# A helical minibinder against 8-oxo-dGTP diphosphatase

We start with a 64-residue minibinder that lays its first helix across the strands and C-terminal end of its target, the 8-oxo-dGTP diphosphatase of a Verrucomicrobiales bacterium. Every complex here is modelled, and every binding outcome is a prediction rather than a measurement.

The target: MAETCSIQGRWKSSDSLTRALAGKPIDVAAGLVFRQQKLLITQRPSGKHLAGLWEFPGGKCEPDETFEECVVRELNEELCIEVEVVKFFEEVTHDYIDRIIRLKFFLCLLVKGEPQMVGCSAFKWATKDNLVKHTFPPADGRLLRRLVDTPSLWL

The starting binder: QREREERRARLRRRLRAAIMLYGLKVEDGEVPPEEFEQFLEQAEAVAEADDDDEFEAFIRWFLR

A model of the two together, with the target as the first chain:
């Protein structure tokens, strides 16, 4: 079975076969939360998978929840803040051997509250220039480039 | 007044959302950069003025 799947080549067989074997994608929503020309970034707690890397706050969508509803709920639960979703910005799909993760990022504006470290080990309000000095997962590379290259987000 | 400050905060947030949305249209080539610059000049003038009703009318007109 595995050898039949590798017939499509050393670098392509995982796309089709991974989707067939992984089942339904896991939907994750994250917020690109802006306040006063700064973007909120968070760091995962020590002892968790991917600990120490910086990321954008969010989480797994619940059943019957839209991505937009998910990001609003997760930001409230994780950071105790209320946000307004402005627009879908970017999608990243991760094709792992055992799962497919569909991660959608939404431009958000802070409405109310100050971030609390309920579900993260740290947070920062990063300027455009400071953002690139933090280590993010490699999969976020395109998102980070687009954020930096879209000046209107930082006005 | 507290009520007025809350209204203006909400209006400024809506304006920032409008700037983001319009700026994305410039990025996509749907709007010429000079039109975006004119919008920004008008938005700044309206946001600095002491007329909350005109501020709200500007936002409603743009986002309609």
């Amino acid at each position: 079975m595995a050898e039949t799947c590798s017939i499509q080549g050393r670098w392509k067989s995982s796309d089709s076969l991974t989707r067939a074997l992984a089942g339904k994608p896991i939907d994750v929503a994250a917020g690109l939360v802006f306040r006063q020309q700064k973007l909120l970034i968070t760091q995962r707690p020590s002892g968790k998978h991917l600990a120490g890397l910086w990321e954008f706050p969010g989480g797994k969508c619940e059943p019957d929840e839209t991505f937009e509803e998910c990001v609003v709920r997760e930001l409230n639960e994780e950071l105790c803040i209320e946000v307004e979703v402005v627009k879908f910005f970017e999608e990243v799909t991760h094709d792992y051997i055992d799962r497919i993760i569909r991660l959608k990022f939404f431009l958000c504006l802070l409405v109310k509250g100050e971030p609390q470290m309920v579900g993260c080990s740290a947070f920062k309000w990063a300027t455009k220039d400071n953002l690139v000095k933090h280590t993010f997962p490699p999969a976020d590379g395109r998102l980070l480039r687009r954020l930096v290259d879209t000046p209107s987000l930082w006005l | 007044q507290r009520e007025r400050e809350e209204r203006r905060a909400r209006l400024r947030r809506r304006l920032r959302a409008a700037i983001m949305l319009y700026g994305l249209k410039v990025e996509d080539g749907e709007v010429p950069p000079e039109e975006f610059e004119q919008f920004l000049e008008q938005a700044e003038a309206v946001a600095e003025a002491d007329d909350d009703d005109e501020f709200e009318a500007f936002i409603r007109w743009f986002l309609r």

Let's walk along that helix. Binder Arg13 forms a salt bridge with target Glu84 and lies against Leu109 and Val111. Binder Arg16 also meets target Leu109 and hydrogen-bonds to the backbone of Leu155. In the middle, binder Met20 nestles among target Phe34, Leu109 and Leu153, while binder Ala17, Leu21 and Leu24 cover target Val86, Lys87 and Phe89.

Farther along, binder Glu27 pairs with target Arg146 and hydrogen-bonds to Thr150. On the flank, binder Ile19 and the second helix's Leu40 meet target Leu155, and binder Phe36 rests against target Ser152.

## 1. Arg13→Val, Met20→Gln, Leu21→Tyr, Leu40→Pro

With these four changes, the design is a far poorer predicted binder than the start, and it finds no reliable placement on the target. Valine cannot form the salt bridge to target Glu84, and glutamine brings a polar amide to the greasy patch around target Phe34. Tyrosine adds bulk by target Val86, while proline may disrupt the binder's second helix. Any of these could contribute.

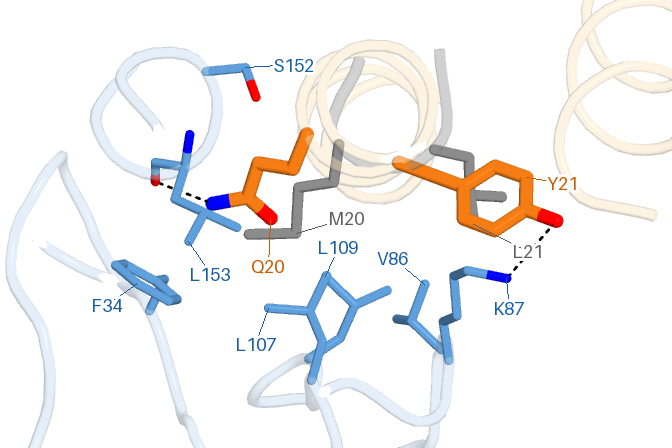
Met20→Gln and Leu21→Tyr, with old side chains gray and new ones orange, beside target residues in blue, including Phe34, Val86 and Leu109. Dashes in these pictures mark polar contacts in a single prediction; a bond that most other predictions lack is treated as absent in the text.

## 2. Met20→Tyr, Glu27→Asp

This pair comes out behind the start in the prediction, with no dependable pose. Flexible methionine fits among target Phe34, Leu109 and Leu153, where a rigid ring may not. Aspartate keeps the negative charge but is a carbon shorter, so it may struggle to reach target Arg146 and Thr150.

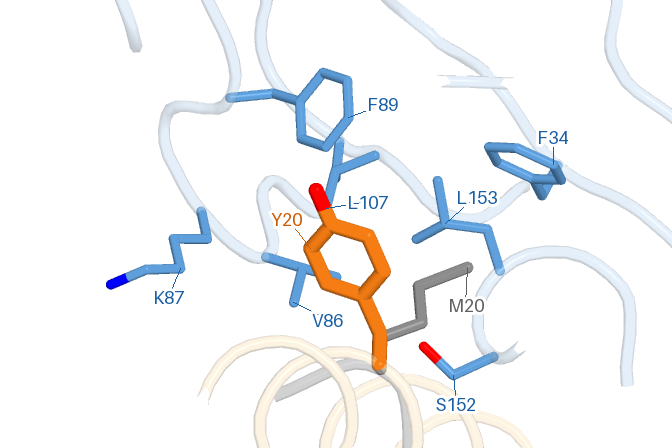
Met20→Tyr, laid onto the earlier pose, near target Phe34, Leu107 and Leu153.

## 3. Arg16→Tyr, Ala17→Asn, Leu21→Ile, Leu40→Tyr

The modelled interaction gets weaker, and the binder sits differently. Its Asn17 now hydrogen-bonds to the backbone of target Tyr96, and both Asn17 and Ile21 leave target Val86 for Ile97. Neither new tyrosine keeps a steady contact, whereas both old residues reached target Leu155. The fresh contacts apparently don't repay the losses, so we stay with the start.

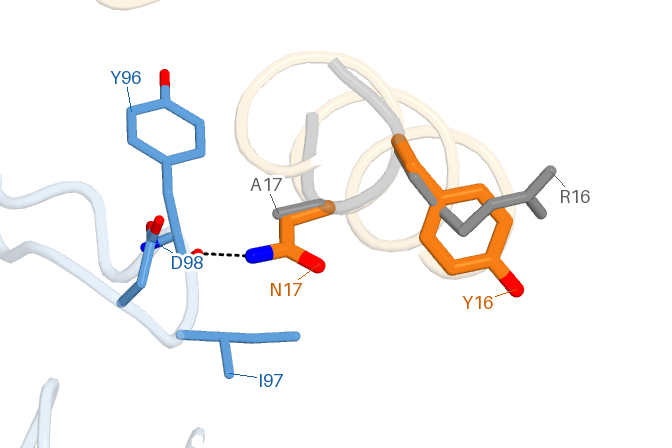
Ala17→Asn and Arg16→Tyr, with the old binder laid onto the new pose, near target Tyr96, Ile97 and Asp98.

## 4. Leu21→Val, Lys25→Glu

This design comes out ahead of the start in the prediction. The smaller valine only grazes target Val86 and Lys87, where leucine sat against them, and binder position 25 has no lasting contact before or after. Elsewhere, binder Arg16 gains a hydrogen bond to the backbone of target Leu153. Perhaps less bulk lets the helix settle, or the charge reversal suits a surface bearing target Lys87. We carry both changes forward in the best design so far.

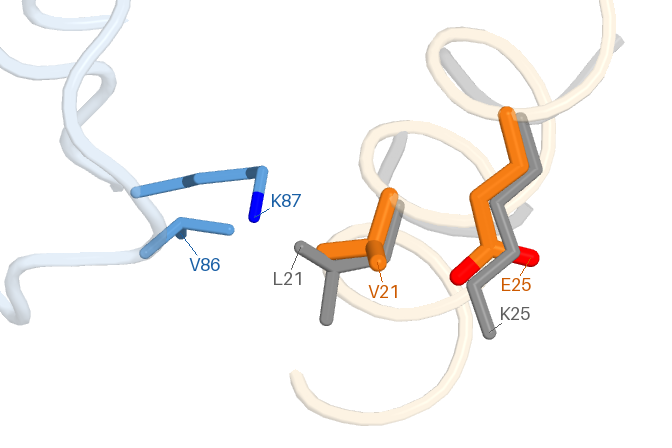
Leu21→Val and Lys25→Glu, with target Val86 and Lys87.

## 5. Arg16→Gln, Ile19→Val, Phe62→Tyr

The prediction puts this one about level with design 4. Binder Gln16 keeps arginine's contact with target Leu109 and its hydrogen bond to the backbone of target Gln36, though not the bond to Leu153. Binder Val19 still reaches target Leu155, and position 62 stays out of the interface. Similar contacts fit a similar outcome, and we keep design 4.

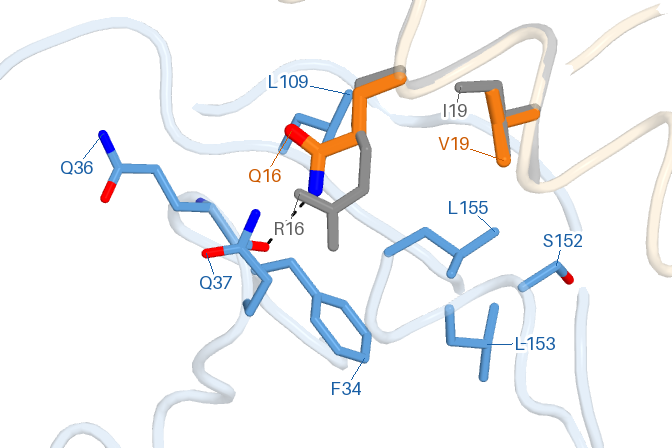
Arg16→Gln and Ile19→Val near target Gln36, Leu109, Leu153 and Leu155.

## 6. Arg16→Trp, Ala17→Met, Gly23→Leu

Here the modelled interaction gets much weaker than in design 4, and the binder's position becomes uncertain. All three changes add bulk. Binder Ala17 sat against target Val86 and binder Gly23 just brushed target Ser152, so larger residues may push the helix away. Tryptophan is also unlikely to reproduce arginine's hydrogen bonds to the target backbone.

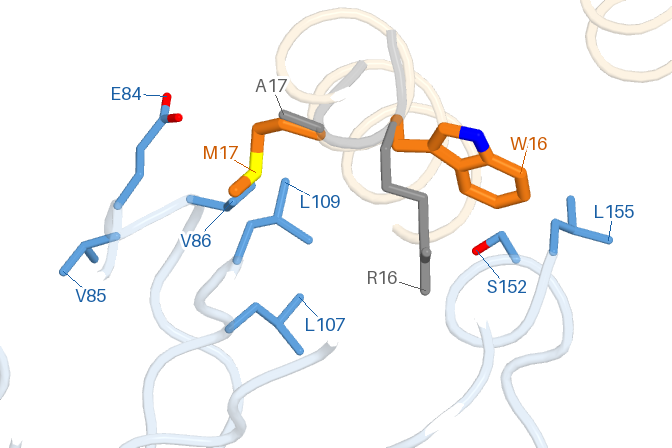
Arg16→Trp and Ala17→Met, laid onto the earlier pose, near target Val86, Leu109 and Leu155.

## 7. Ala17→Gly, Val21→Ala, Leu24→Ala, Phe36→Leu

This design falls far behind design 4 in the prediction, with no convincing fit. Now every side chain shrinks. The first three changes strip nonpolar surface from the face covering target Val86, Lys87 and Phe89, and the fourth removes the ring beside target Ser152. Too little may remain to bury, and glycine may also loosen the helix.

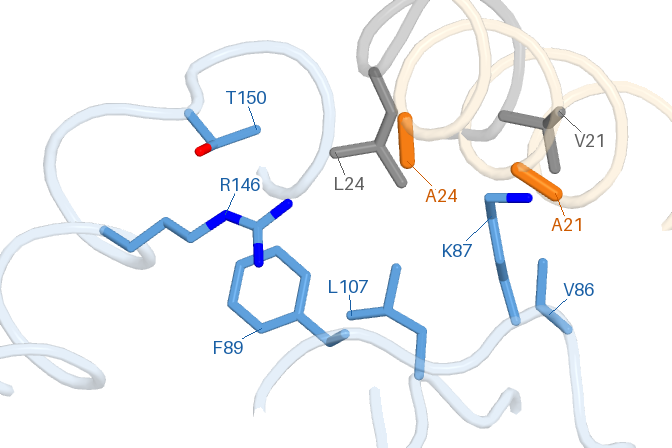
Leu24→Ala and Val21→Ala, laid onto the earlier pose, near target Val86, Lys87 and Phe89.

## 8. Arg16→Glu, Leu24→Glu, Glu27→Leu, Leu40→Gly

We get a much poorer predicted binder than design 4, without a settled pose. Glutamate at binder position 16 cannot donate hydrogen bonds to the target backbone as arginine did. At 24 it could pair with target Lys87, but it also puts a charge against Phe89. Leucine removes the acid beside target Thr150, and glycine leaves no side chain to meet target Leu155.

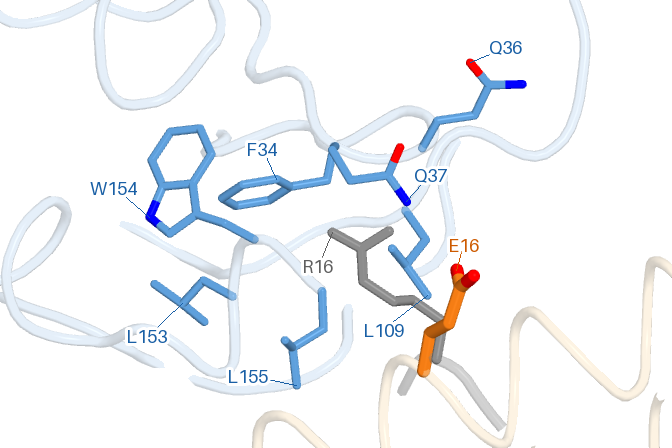
Arg16→Glu, laid onto the earlier pose, near target Gln36, Leu109 and Leu153.

## 9. Arg16→Phe, Ile19→Leu, Glu27→Phe, Leu40→Phe

Against design 4, the modelled interaction gets far weaker, and no trustworthy placement emerges. Phenylalanine offers no hydrogen bonds to the backbone of target Gln36 and Leu153, and no polar partner for Thr150. The changes at binder positions 19 and 40 reshape the surface around target Leu155. Extra hydrophobic area seems a poor substitute for fit.

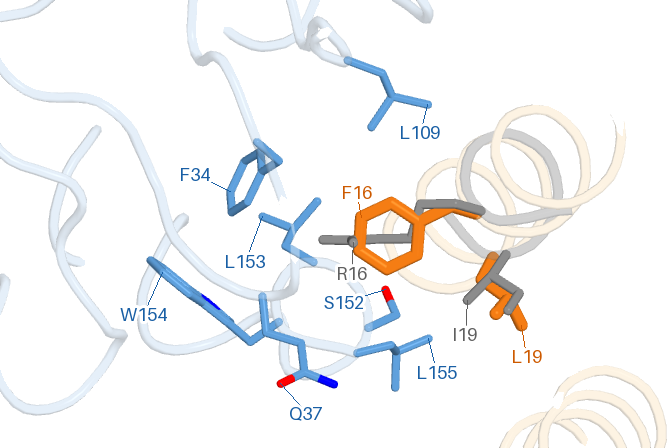
Arg16→Phe and Ile19→Leu near target Leu109, Leu153 and Leu155.

## 10. Arg16→Gln, Ile19→Leu, Asp28→Glu

This combination comes out behind design 4 in the prediction. Binder Gln16 holds on to target Gln36 and Leu109 but loses the bond to Leu153. Binder Leu19 still meets target Leu155, and position 28 has no steady partner either way. These contacts closely resemble those of design 5, which held level, so they don't explain the drop.

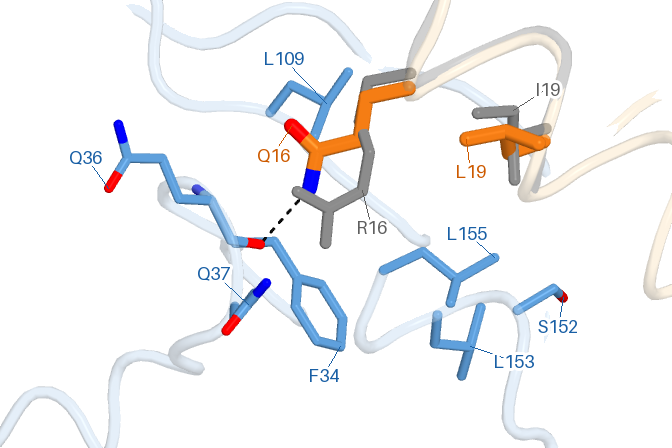
Arg16→Gln and Ile19→Leu near target Gln36, Leu109 and Leu155.

## 11. Arg16→Gln, Ala17→Arg

The result is a poorer predicted binder than design 4. Yet binder Arg17 keeps the contact with target Val86, adding a salt bridge to Glu84 and a hydrogen bond to the backbone of Val85. Binder Gln16 stays on target Leu109, with its backbone partner now Leu155. Meanwhile, binder Leu24 loses touch with target Lys87. Making room for arginine may cost more along the helix than its new bonds return.

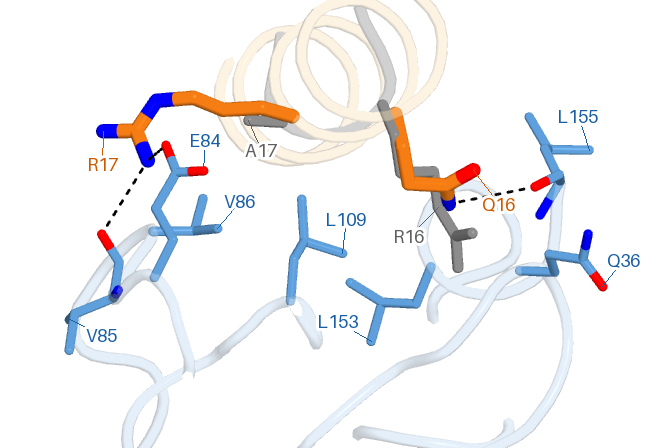
Arg16→Gln and Ala17→Arg near target Glu84, Val85, Val86 and Leu155.

## 12. Arg13→Lys, Ala17→Ser, Val21→Ile, Glu27→Lys

The prediction leaves this design far behind design 4, with its pose unresolved. Three changes look mild: lysine keeps the charge facing target Glu84, serine adds a hydroxyl by Val86, and isoleucine adds a carbon near Lys87. The fourth reverses the charge beside target Thr150 and could repel target Arg146. That is a plausible culprit, but we can't isolate it.

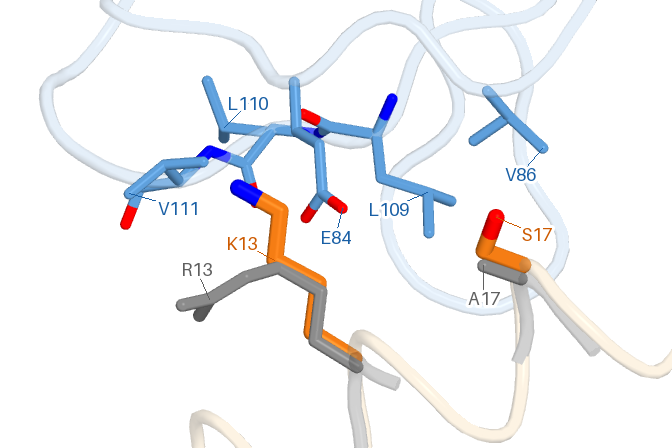
Arg13→Lys and Ala17→Ser, laid onto the earlier pose, near target Glu84, Val86 and Val111.

## 13. Arg16→Gln, Trp61→Ala, Leu63→Glu

This design is a better predicted binder than design 4. Binder Gln16 stays against target Leu109 and hydrogen-bonds to the backbone of Leu155, in place of Gln36 and Leu153. Binder positions 61 and 63 make no steady target contact before or after. Glutamine at 16 has now accompanied level, poorer and better predictions, so we can't credit it alone, and the contacts leave the gain unexplained. All three changes join the best design so far.

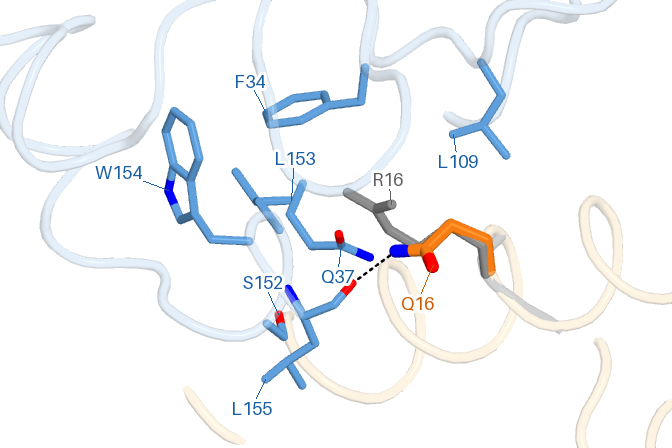
Arg16→Gln near target Leu109, Leu153 and Leu155.

## 14. Gln1→Asn, Tyr22→Trp, Glu44→Gln, Phe62→Tyr

The modelled interaction gets stronger than in design 13. None of these positions steadily touches the target, with either residue. Target Leu155 even loses its hydrogen bond from binder Gln16 and a contact with binder Phe36. An effect on the binder's own fold is possible, but the interface offers no explanation. We carry all four changes forward.

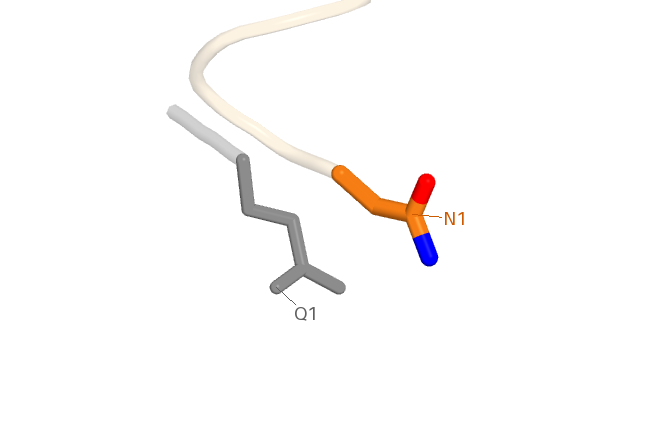
Gln1→Asn, with no target residue close enough to be drawn.

## 15. Gln16→Ser, Ala17→Asp, Leu24→Phe, Glu27→Ser

Compared with design 14, this is a far poorer predicted binder, and it has no clear seat on the target. The short serines probably give up the contact with target Leu109 and the salt bridge to Arg146. Aspartate puts a charge against nonpolar target Val86, and phenylalanine may crowd the spot leucine filled by target Lys87 and Phe89.

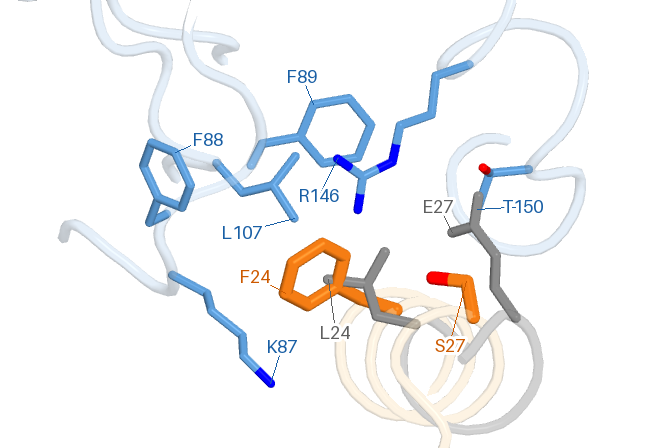
Leu24→Phe and Glu27→Ser near target Lys87, Phe89 and Arg146.

## 16. Ile19→Val, Gly23→Pro, Leu24→Thr, Phe36→Tyr

This set comes out far behind design 14 in the prediction, with no reliable pose. Valine beside target Leu155 was tolerated in design 5, so suspicion falls on the others. Proline may kink the binding helix, threonine offers less nonpolar surface to target Lys87 and Phe89, and tyrosine adds a hydroxyl to the ring resting on target Ser152.

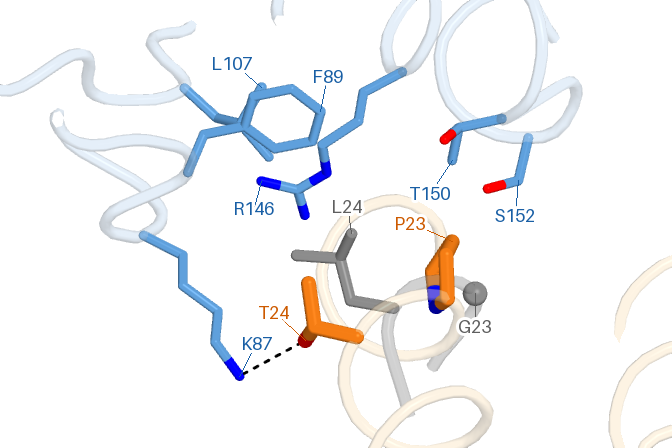
Leu24→Thr and Gly23→Pro near target Lys87, Phe89 and Ser152.

## What this target wants

The best overall is design 14, a far better predicted binder than the start, with a confidently modelled interface. It combines the changes from designs 4, 13 and 14.

Its sequence: NREREERRARLRRRLQAAIMVWGLEVEDGEVPPEEFEQFLEQAQAVAEADDDDEFEAFIRAYER

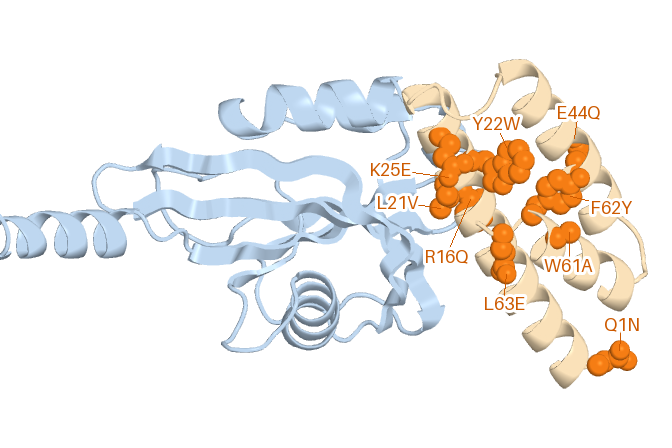
The whole final complex, with the target pale blue, the binder pale orange and side chains that differ from the start as orange spheres.

The predictions favor a helix with a nonpolar middle and a salt bridge toward each end. In the middle, that means flexible binder Met20 against target Phe34, Leu109 and Leu153, small binder Ala17 against target Val86, and medium-sized binder Leu24 against target Lys87 and Phe89. At the ends, positive binder Arg13 faces target Glu84, and negative binder Glu27 faces target Arg146. On the flank, hydrophobic binder Ile19 and Leu40 meet target Leu155, while binder Phe36 covers target Ser152. Binder position 16 accepts a long hydrogen-bond donor, glutamine or arginine, lying along target Leu109.

Because the changes came in groups, these preferences are inferences, and every predicted gain includes changes outside the interface. Still, the predictions favor preserving the central face and avoiding bulk or charge at binder position 17, aromatic rings at 16, loss of the acid at 27, wholesale trimming of nonpolar side chains, and proline within the helices.